Target, a DUF3127 domain-containing protein from Bacteroides: MANKASGRILMELPIKRGTTKNGKDWEKREYVMETNERYQTKMKFSLYSWDGPVDNPPKVGDKIEISFSVEAKENKGAWYNEVKAYGIDIQE

Starting design, a 67-residue minibinder: MSEIEEMIELFAAVANRPASGDEHEAVMRDMASSALRFLRQNGGESLSESERKFLRNFYAFVKEALA

Computed backbone of the complex, before any changes:
Amino acid sequence: MANKASGRILMELPIKRGTTKNGKDWEKREYVMETNERYQTKMKFSLYSWDGPVDNPPKVGDKIEISFSVEAKENKGAWYNEVKAYGIDIQE
Amino acid sequence: MSEIEEMIELFAAVANRPASGDEHEAVMRDMASSALRFLRQNGGESLSESERKFLRNFYAFVKEALA
């Protein structure tokens, strides 16, 4: 069973973009969401698009559910967790 | 070979490619490594539609990037 979280998008962080050598565009969006848990903890997650910009990207205020993985990355002796979304559903 | 097995095979091949110094290729390799782990952990279960869509889009991206 995949890790899942639901909540509301609080903020959108700067978008990172790139193009592979064969001309294929990718986009990394990062968001901070407030979870639906009792104390409304915050979670930062990444959402990648692998064929240009996402047509209807989630917006601040949207209620969402994500499925994700957590992966630690090391940079110069410091360890950081990245939460990568593999699915996102905008709830009504 | 199932769709999940095909994805695992391709993503493993990409994740194991030697570093080229290209930042954009590094992002692709990193995602392939993460997707491989996600599939190994969750691929024996029914994946949601949004998960399938994400993985299929990334699969197509990788195949085109390697062509």

The site is formed mainly by target strands, against which the binder lays helices 2 and 3. It presents the aromatic residues Trp26, Tyr48, Trp50 and Tyr86, beside a charged patch of Glu71, Lys73, Glu82 and Lys84. All structures are modelled, and the effect of each change is inferred from a computed assessment of the interface rather than measured. Each mutant is built on and compared with the parent sequence, meaning the best design so far.

## Mutant 1: Phe38 to Tyr

Binder Phe38, in helix 2, rests against target Ala2 and Tyr86. Changing it to Tyr is predicted to be beneficial, and the mutant becomes the parent sequence. Tyr38 retains only the contact with target Tyr86, while binder Glu51 loses its hydrogen bond to target Ser67. The aromatic pairing survives, but the contacts do not explain the gain.

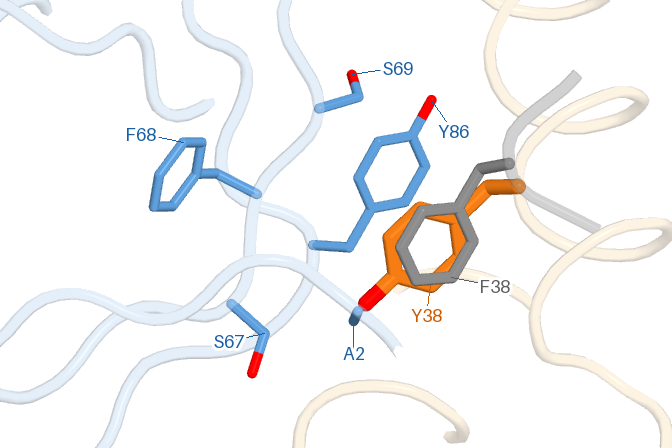
Binder Phe38 (gray) to Tyr (orange), with target Ala2, Ser67, Phe68, Ser69 and Tyr86 in blue. In every panel, a dashed line is a polar contact in that particular model; some don't hold up in repeat predictions, and the text doesn't count them.

## Mutant 2: Phe54 to Asp

Asp replaces binder Phe54, a helix 3 residue nestled among target Tyr48, Trp50 and Tyr86. The mutant ranks far worse and is discarded. The model cannot place it reliably on the target, probably because a small, charged carboxylate is a poor substitute for a ring in this aromatic cluster.

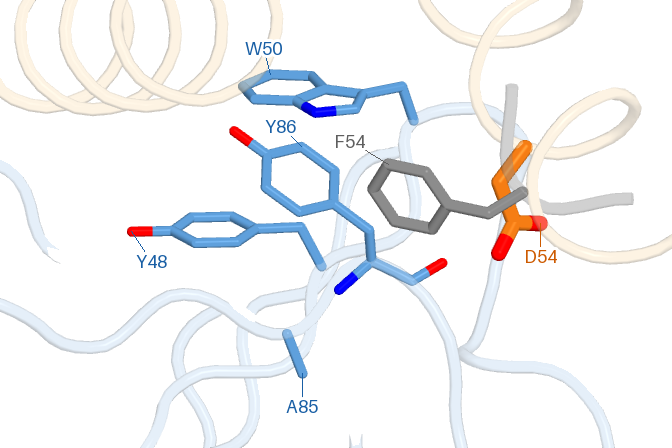
Binder Phe54 to Asp, beside target Tyr48, Trp50 and Tyr86.

## Mutant 3: Tyr38 to Gln

Binder Tyr38, which lies against target Tyr86, is changed to Gln. The result is a much poorer predicted binder, so Tyr stays. No dependable binding arrangement emerges. Since both Phe and Tyr support an interface, the position appears to need an aromatic surface that a flexible amide cannot supply.

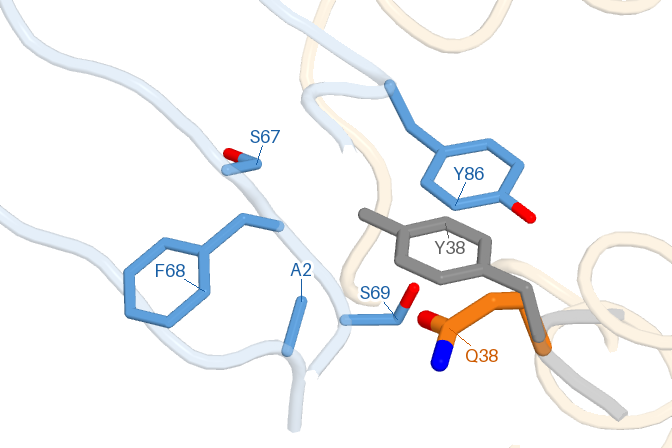
Binder Tyr38 to Gln, overlaid on the parent's pose, near target Ala2, Phe68 and Tyr86.

## Mutant 4: Phe58 to Gly

Changing binder Phe58 to Gly removes a helix 3 ring that contacts target Trp50. This ranks lower, and the parent sequence stands. Gly58 hardly reaches target Trp50, which gains binder Phe11 and Ala35 as neighbours but loses binder Val27. The repacking seems not to replace the missing ring, and Gly may also loosen the helix.

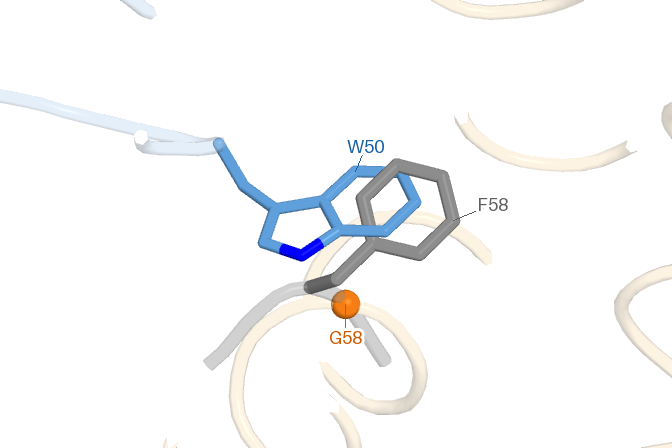
Binder Phe58 to Gly, next to target Trp50.

## Mutant 5: Glu51 to Lys

Binder Glu51, in helix 3, touches target Ser67 and Tyr86, and changing it to Lys reverses its charge. The change is predicted to be strongly deleterious and is dropped. The modelled complex is too uncertain for contacts to be read, leaving it unclear whether charge or shape is responsible.

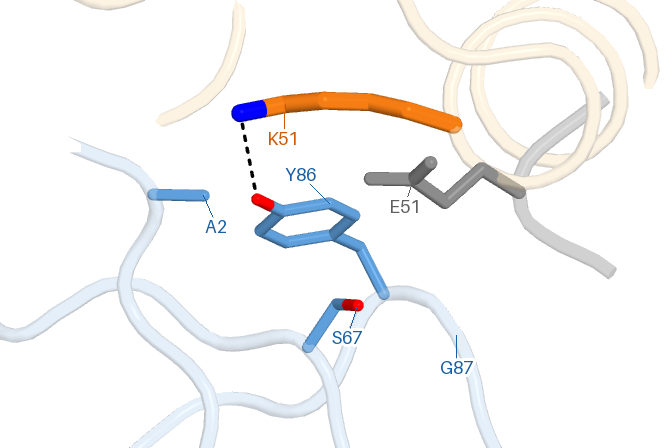
Binder Glu51 to Lys, with target Ala2, Ser67, Tyr86 and Gly87.

## Mutant 6: Leu55 to Phe and Asn57 to Arg

Two binder residues in helix 3 change together: Leu55, which contacts target Tyr86, to Phe, and Asn57, which only grazes target Trp50, to Arg. The mutant is superior by the score, and both changes enter the parent sequence.

Phe55 stays against target Tyr86, although binder Met31, Ser34 and Ala35 lose their contacts with that residue. Arg57 lies along target Trp50, forms a salt bridge with target Asp55, and hydrogen bonds to target Ser49 and the backbone of target Trp50, Asp51 and Pro53. Its length and multiple hydrogen bond donors plausibly suit this acidic loop, but neither change is tested alone, so the credit cannot be divided.

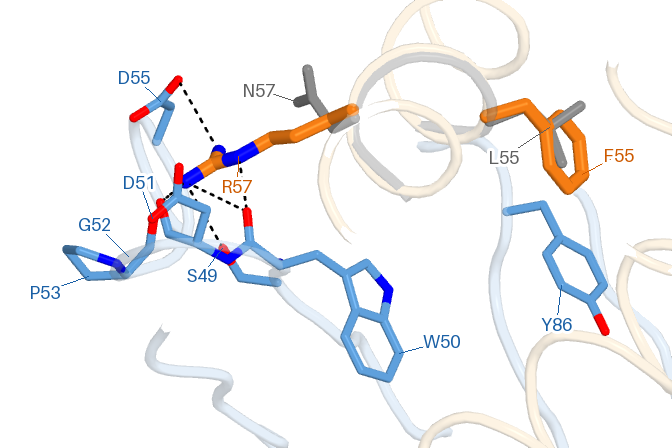
Binder Leu55 to Phe and Asn57 to Arg, with target Ser49, Trp50, Asp51, Asp55 and Tyr86.

## Mutant 7: Phe58 to His

Binder Phe58, still against target Trp50, is changed to the smaller, polar His. The mutant ranks far lower and is not kept. His58 contacts target Ser49 and Trp50 and hydrogen bonds to the latter's backbone, and binder Phe11 and Val62 also meet that tryptophan. However, binder Val27 and Phe54 lose contact with it, and Phe54 leaves target Tyr48. The new hydrogen bond seems to come at the expense of the surrounding nonpolar packing.

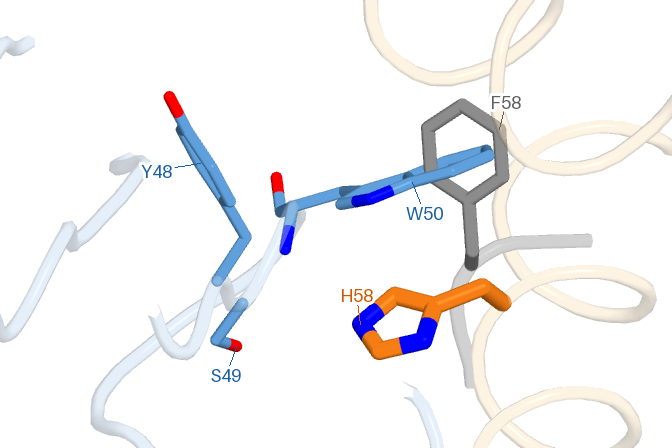
Binder Phe58 to His, beside target Tyr48, Ser49 and Trp50.

## Mutant 8: Met31 to Arg and Phe58 to Leu

Binder Met31, which reaches from helix 2 to target Tyr48, Trp50 and Lys84, becomes Arg, while binder Phe58, on target Trp50, becomes Leu. The pair is inferior by the score, and neither is retained.

Arg31 keeps the same neighbours and adds a salt bridge to target Glu82, but sits near target Lys28, Lys73 and Lys84. Leu58 still touches target Trp50, whereas binder Phe54 no longer does. Charge repulsion, reduced aromatic packing or both could account for the decline.

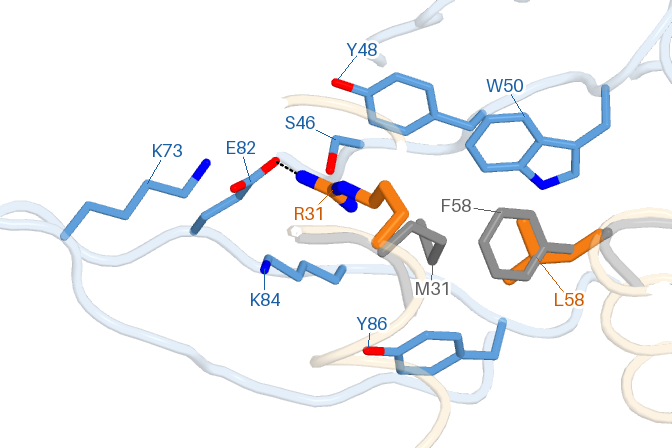
Binder Met31 to Arg and Phe58 to Leu, with target Tyr48, Trp50, Lys73, Glu82 and Lys84.

## Mutant 9: Ser34 to Trp

Binder Ser34, in helix 2, hydrogen bonds to target Glu71 and Lys84. Changing it to Trp gives a far poorer predicted binder, and Ser remains. The model finds no convincing way to dock the mutant. The bulky indole probably cannot fit where the small hydroxyl meets the charged patch.

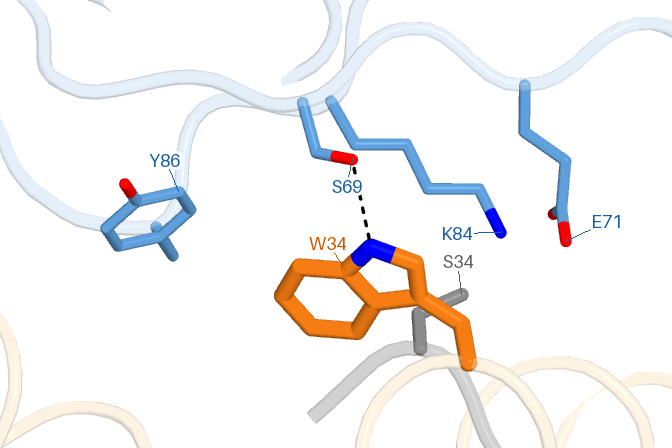
Binder Ser34 to Trp, near target Ser69, Glu71, Lys84 and Tyr86.

## Mutant 10: Met31 to Leu

Leu replaces binder Met31, preserving nonpolar character next to target Tyr48, Trp50 and Lys84. This ranks worse, leaving the parent sequence unchanged. Leu31 contacts both rings but no longer reaches target Lys84, which suggests that the longer, unbranched Met spans this space better.

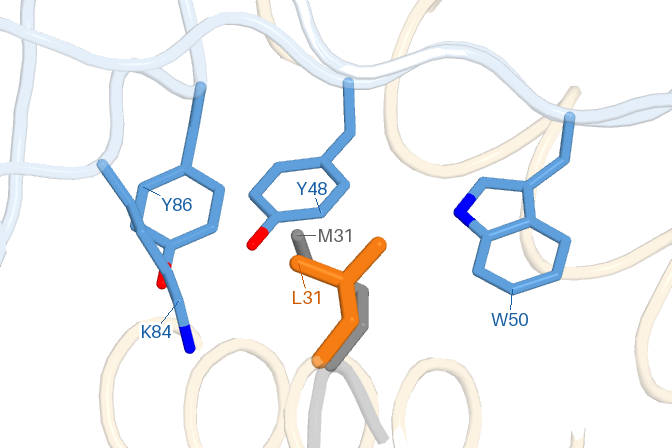
Binder Met31 to Leu, among target Tyr48, Trp50, Lys84 and Tyr86.

## Mutant 11: Ser34 to Arg and Asn42 to Met

Binder Ser34, the partner of target Glu71 and Lys84, changes to Arg. Further along helix 2, binder Asn42, which hydrogen bonds to the backbone of target Ala2, changes to Met. The combination is predicted to be highly deleterious and is set aside.

Arg34 forms salt bridges with target Glu71 and Glu82 but also approaches target Lys73 and Lys84. Met42 makes scant contact with target Ala2, and binder Arg57 loses its salt bridge to target Asp55. A long cation in a patch of mixed charge may be costly, as may the lost backbone bond; their effects are not separated.

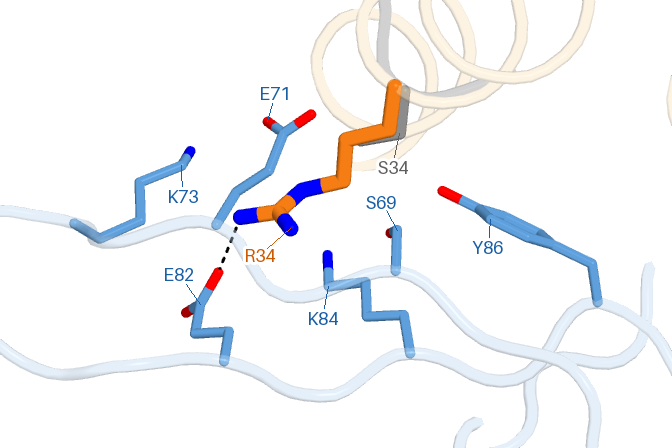
Binder Ser34 to Arg, with target Glu71, Lys73, Glu82 and Lys84.

## Mutant 12: Phe61 to Lys

Binder Phe61, in helix 3, contacts target Thr20, Lys24, Trp26, Trp50 and Asp51. Its change to Lys is predicted to be neutral, and the parent sequence keeps Phe. Lys61 touches target Trp50 and Asp51 and hydrogen bonds to the latter's backbone, while binder His24 shifts from target Gly18 and Thr19 to target Trp50. These new interactions may offset the lost packing, so a residue with many neighbours is not necessarily irreplaceable.

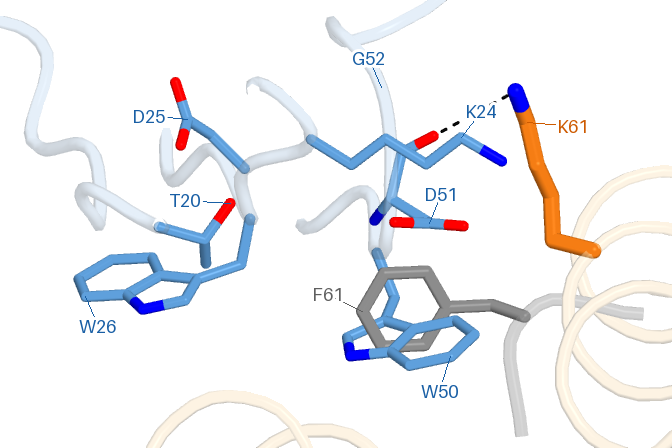
Binder Phe61 to Lys, with target Thr20, Lys24, Trp26, Trp50 and Asp51.

## Mutant 13: Glu51 to Gly

Binder Glu51, now resting on target Ser67, is changed to Gly. The mutant is markedly inferior by the score and is rejected. Gly51 only brushes target Tyr86 and Gly87, although binder Ser48 and Ser50 gain hydrogen bonds to target Asp89. Together with the Lys result, this suggests that Glu itself matters, perhaps through its fit, charge or support of the helix. Its modest contact does not explain so large an effect.

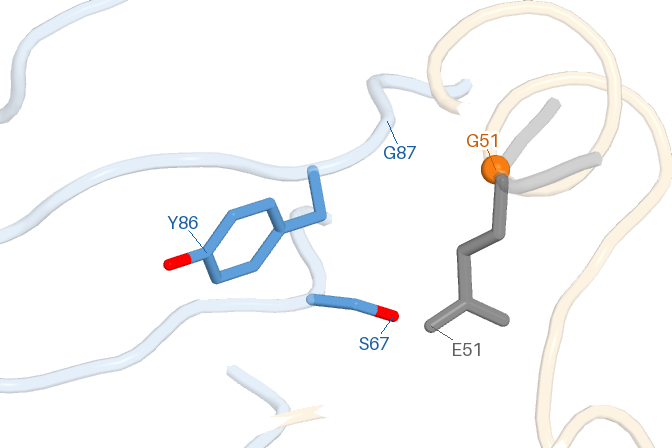
Binder Glu51 to Gly, near target Ser67, Tyr86 and Gly87.

## Mutant 14: His24 to Asp

Binder His24, in helix 2, touches target Gly18 and Thr19 and hydrogen bonds to target Trp26. With Asp in its place, the mutant ranks higher and becomes the parent sequence. Asp24 keeps the bond to target Trp26, adds one to the backbone of target Thr19, and joins binder Met28 against target Thr20. A compact carboxylate probably suits this spot because it can accept hydrogen bonds from both an indole NH and a backbone NH.

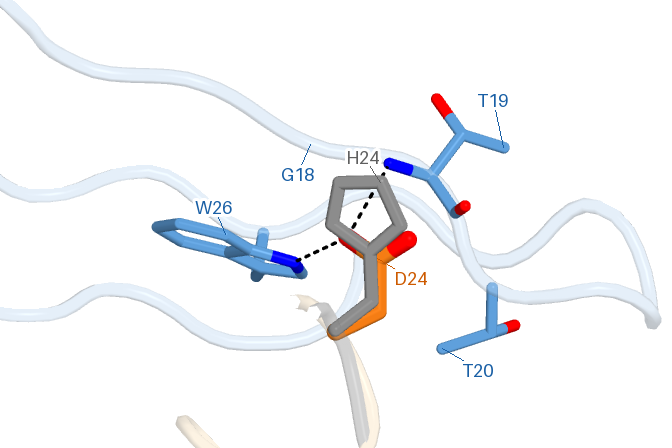
Binder His24 to Asp, with target Gly18, Thr19, Thr20 and Trp26.

## Mutant 15: Ser50 to Asn and Phe58 to His

Binder Ser50, in helix 3, touches target Gly87 and hydrogen bonds to the backbone of target Ile88. It changes to Asn, while binder Phe58, on target Trp50, changes to His. The mutant ranks much worse and is not carried forward.

Asn50 preserves the backbone bond, and His58 again bonds to the backbone of target Trp50. Binder Val27, Phe54 and Arg57 lose their links to target Trp50, Tyr48 and Asp55, respectively. Given mutant 7, His58 could suffice for the decline, and the effect of Asn50 is unresolved.

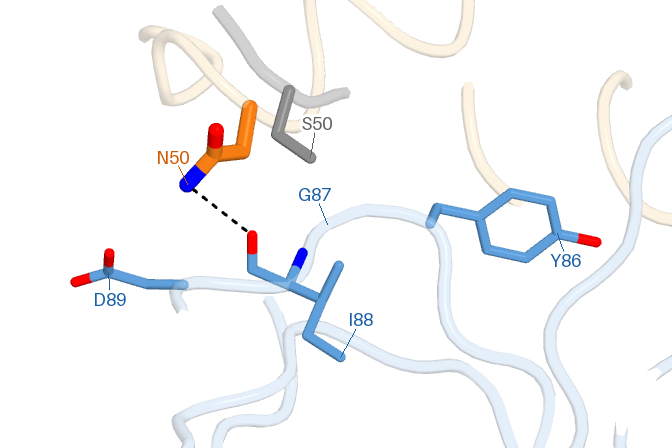
Binder Ser50 to Asn, beside target Tyr86, Gly87, Ile88 and Asp89.

## Mutant 16: Phe58 to His alongside Asp24

Binder Phe58, against target Trp50, changes to His alone in the parent sequence that now carries Asp24. This is a far poorer predicted binder, so Phe is retained. His58 hydrogen bonds to target Ser49 and the backbone of target Trp50, but binder Val27 again parts from that tryptophan. Binder Glu23 and Asp24 also lose their bonds to target Lys16 and Thr19, respectively. His costs more here than Gly did in an earlier parent, suggesting that a polar ring disturbs this packing more than a gap does.

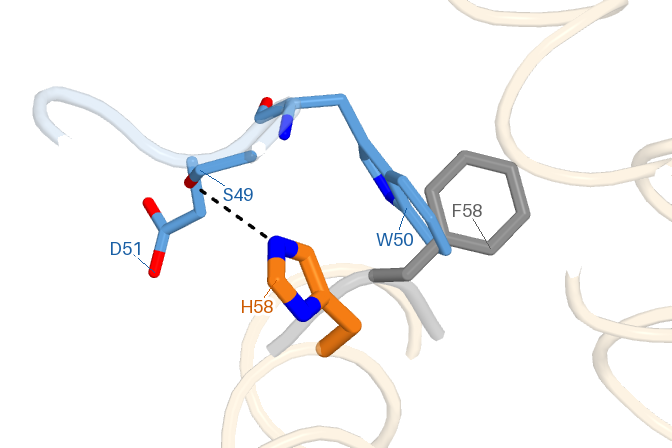
Binder Phe58 to His, with target Ser49, Trp50 and Asp51.

## Final design and target preferences

The best design overall is mutant 14: MSEIEEMIELFAAVANRPASGDEDEAVMRDMASSALRYLRQNGGESLSESERKFFRRFYAFVKEALA

It carries Phe38 to Tyr, Leu55 to Phe, Asn57 to Arg and His24 to Asp. It ranks far higher than the starting design, and its interface is predicted with confidence.

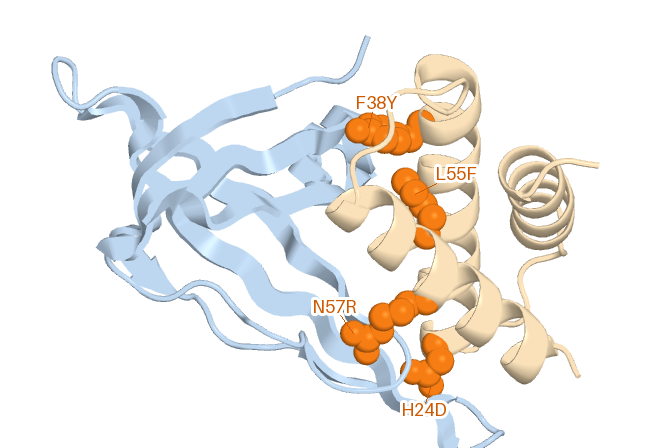
The final complex, with the target in pale blue, the binder in pale orange and side chains that differ from the start as orange spheres.

The predictions favor a nonpolar, largely aromatic binder face over target Tyr48, Trp50 and Tyr86. This comprises Phe at binder positions 54 and 58, a ring at 38 (preferably Tyr), and the flexible Met at 31. Around it they favor specific polar binder residues: Asp24 for target Thr19 and Trp26, a small Ser34 for target Glu71 and Lys84, and Glu51 beside target Ser67. Binder Phe55 and Arg57 are favored as a pair, with Arg reaching the loop around target Asp55, while binder position 61 accepts either Phe or Lys.

The predictions disfavor Asp, Gln or His in place of the rings at binder positions 54, 38 and 58, respectively. They also argue against bulk at 34, Leu at 31, charge reversal at 51, and Gly at 51 or 58. An added hydrogen bond is not expected to help if it disrupts the packing around target Trp50.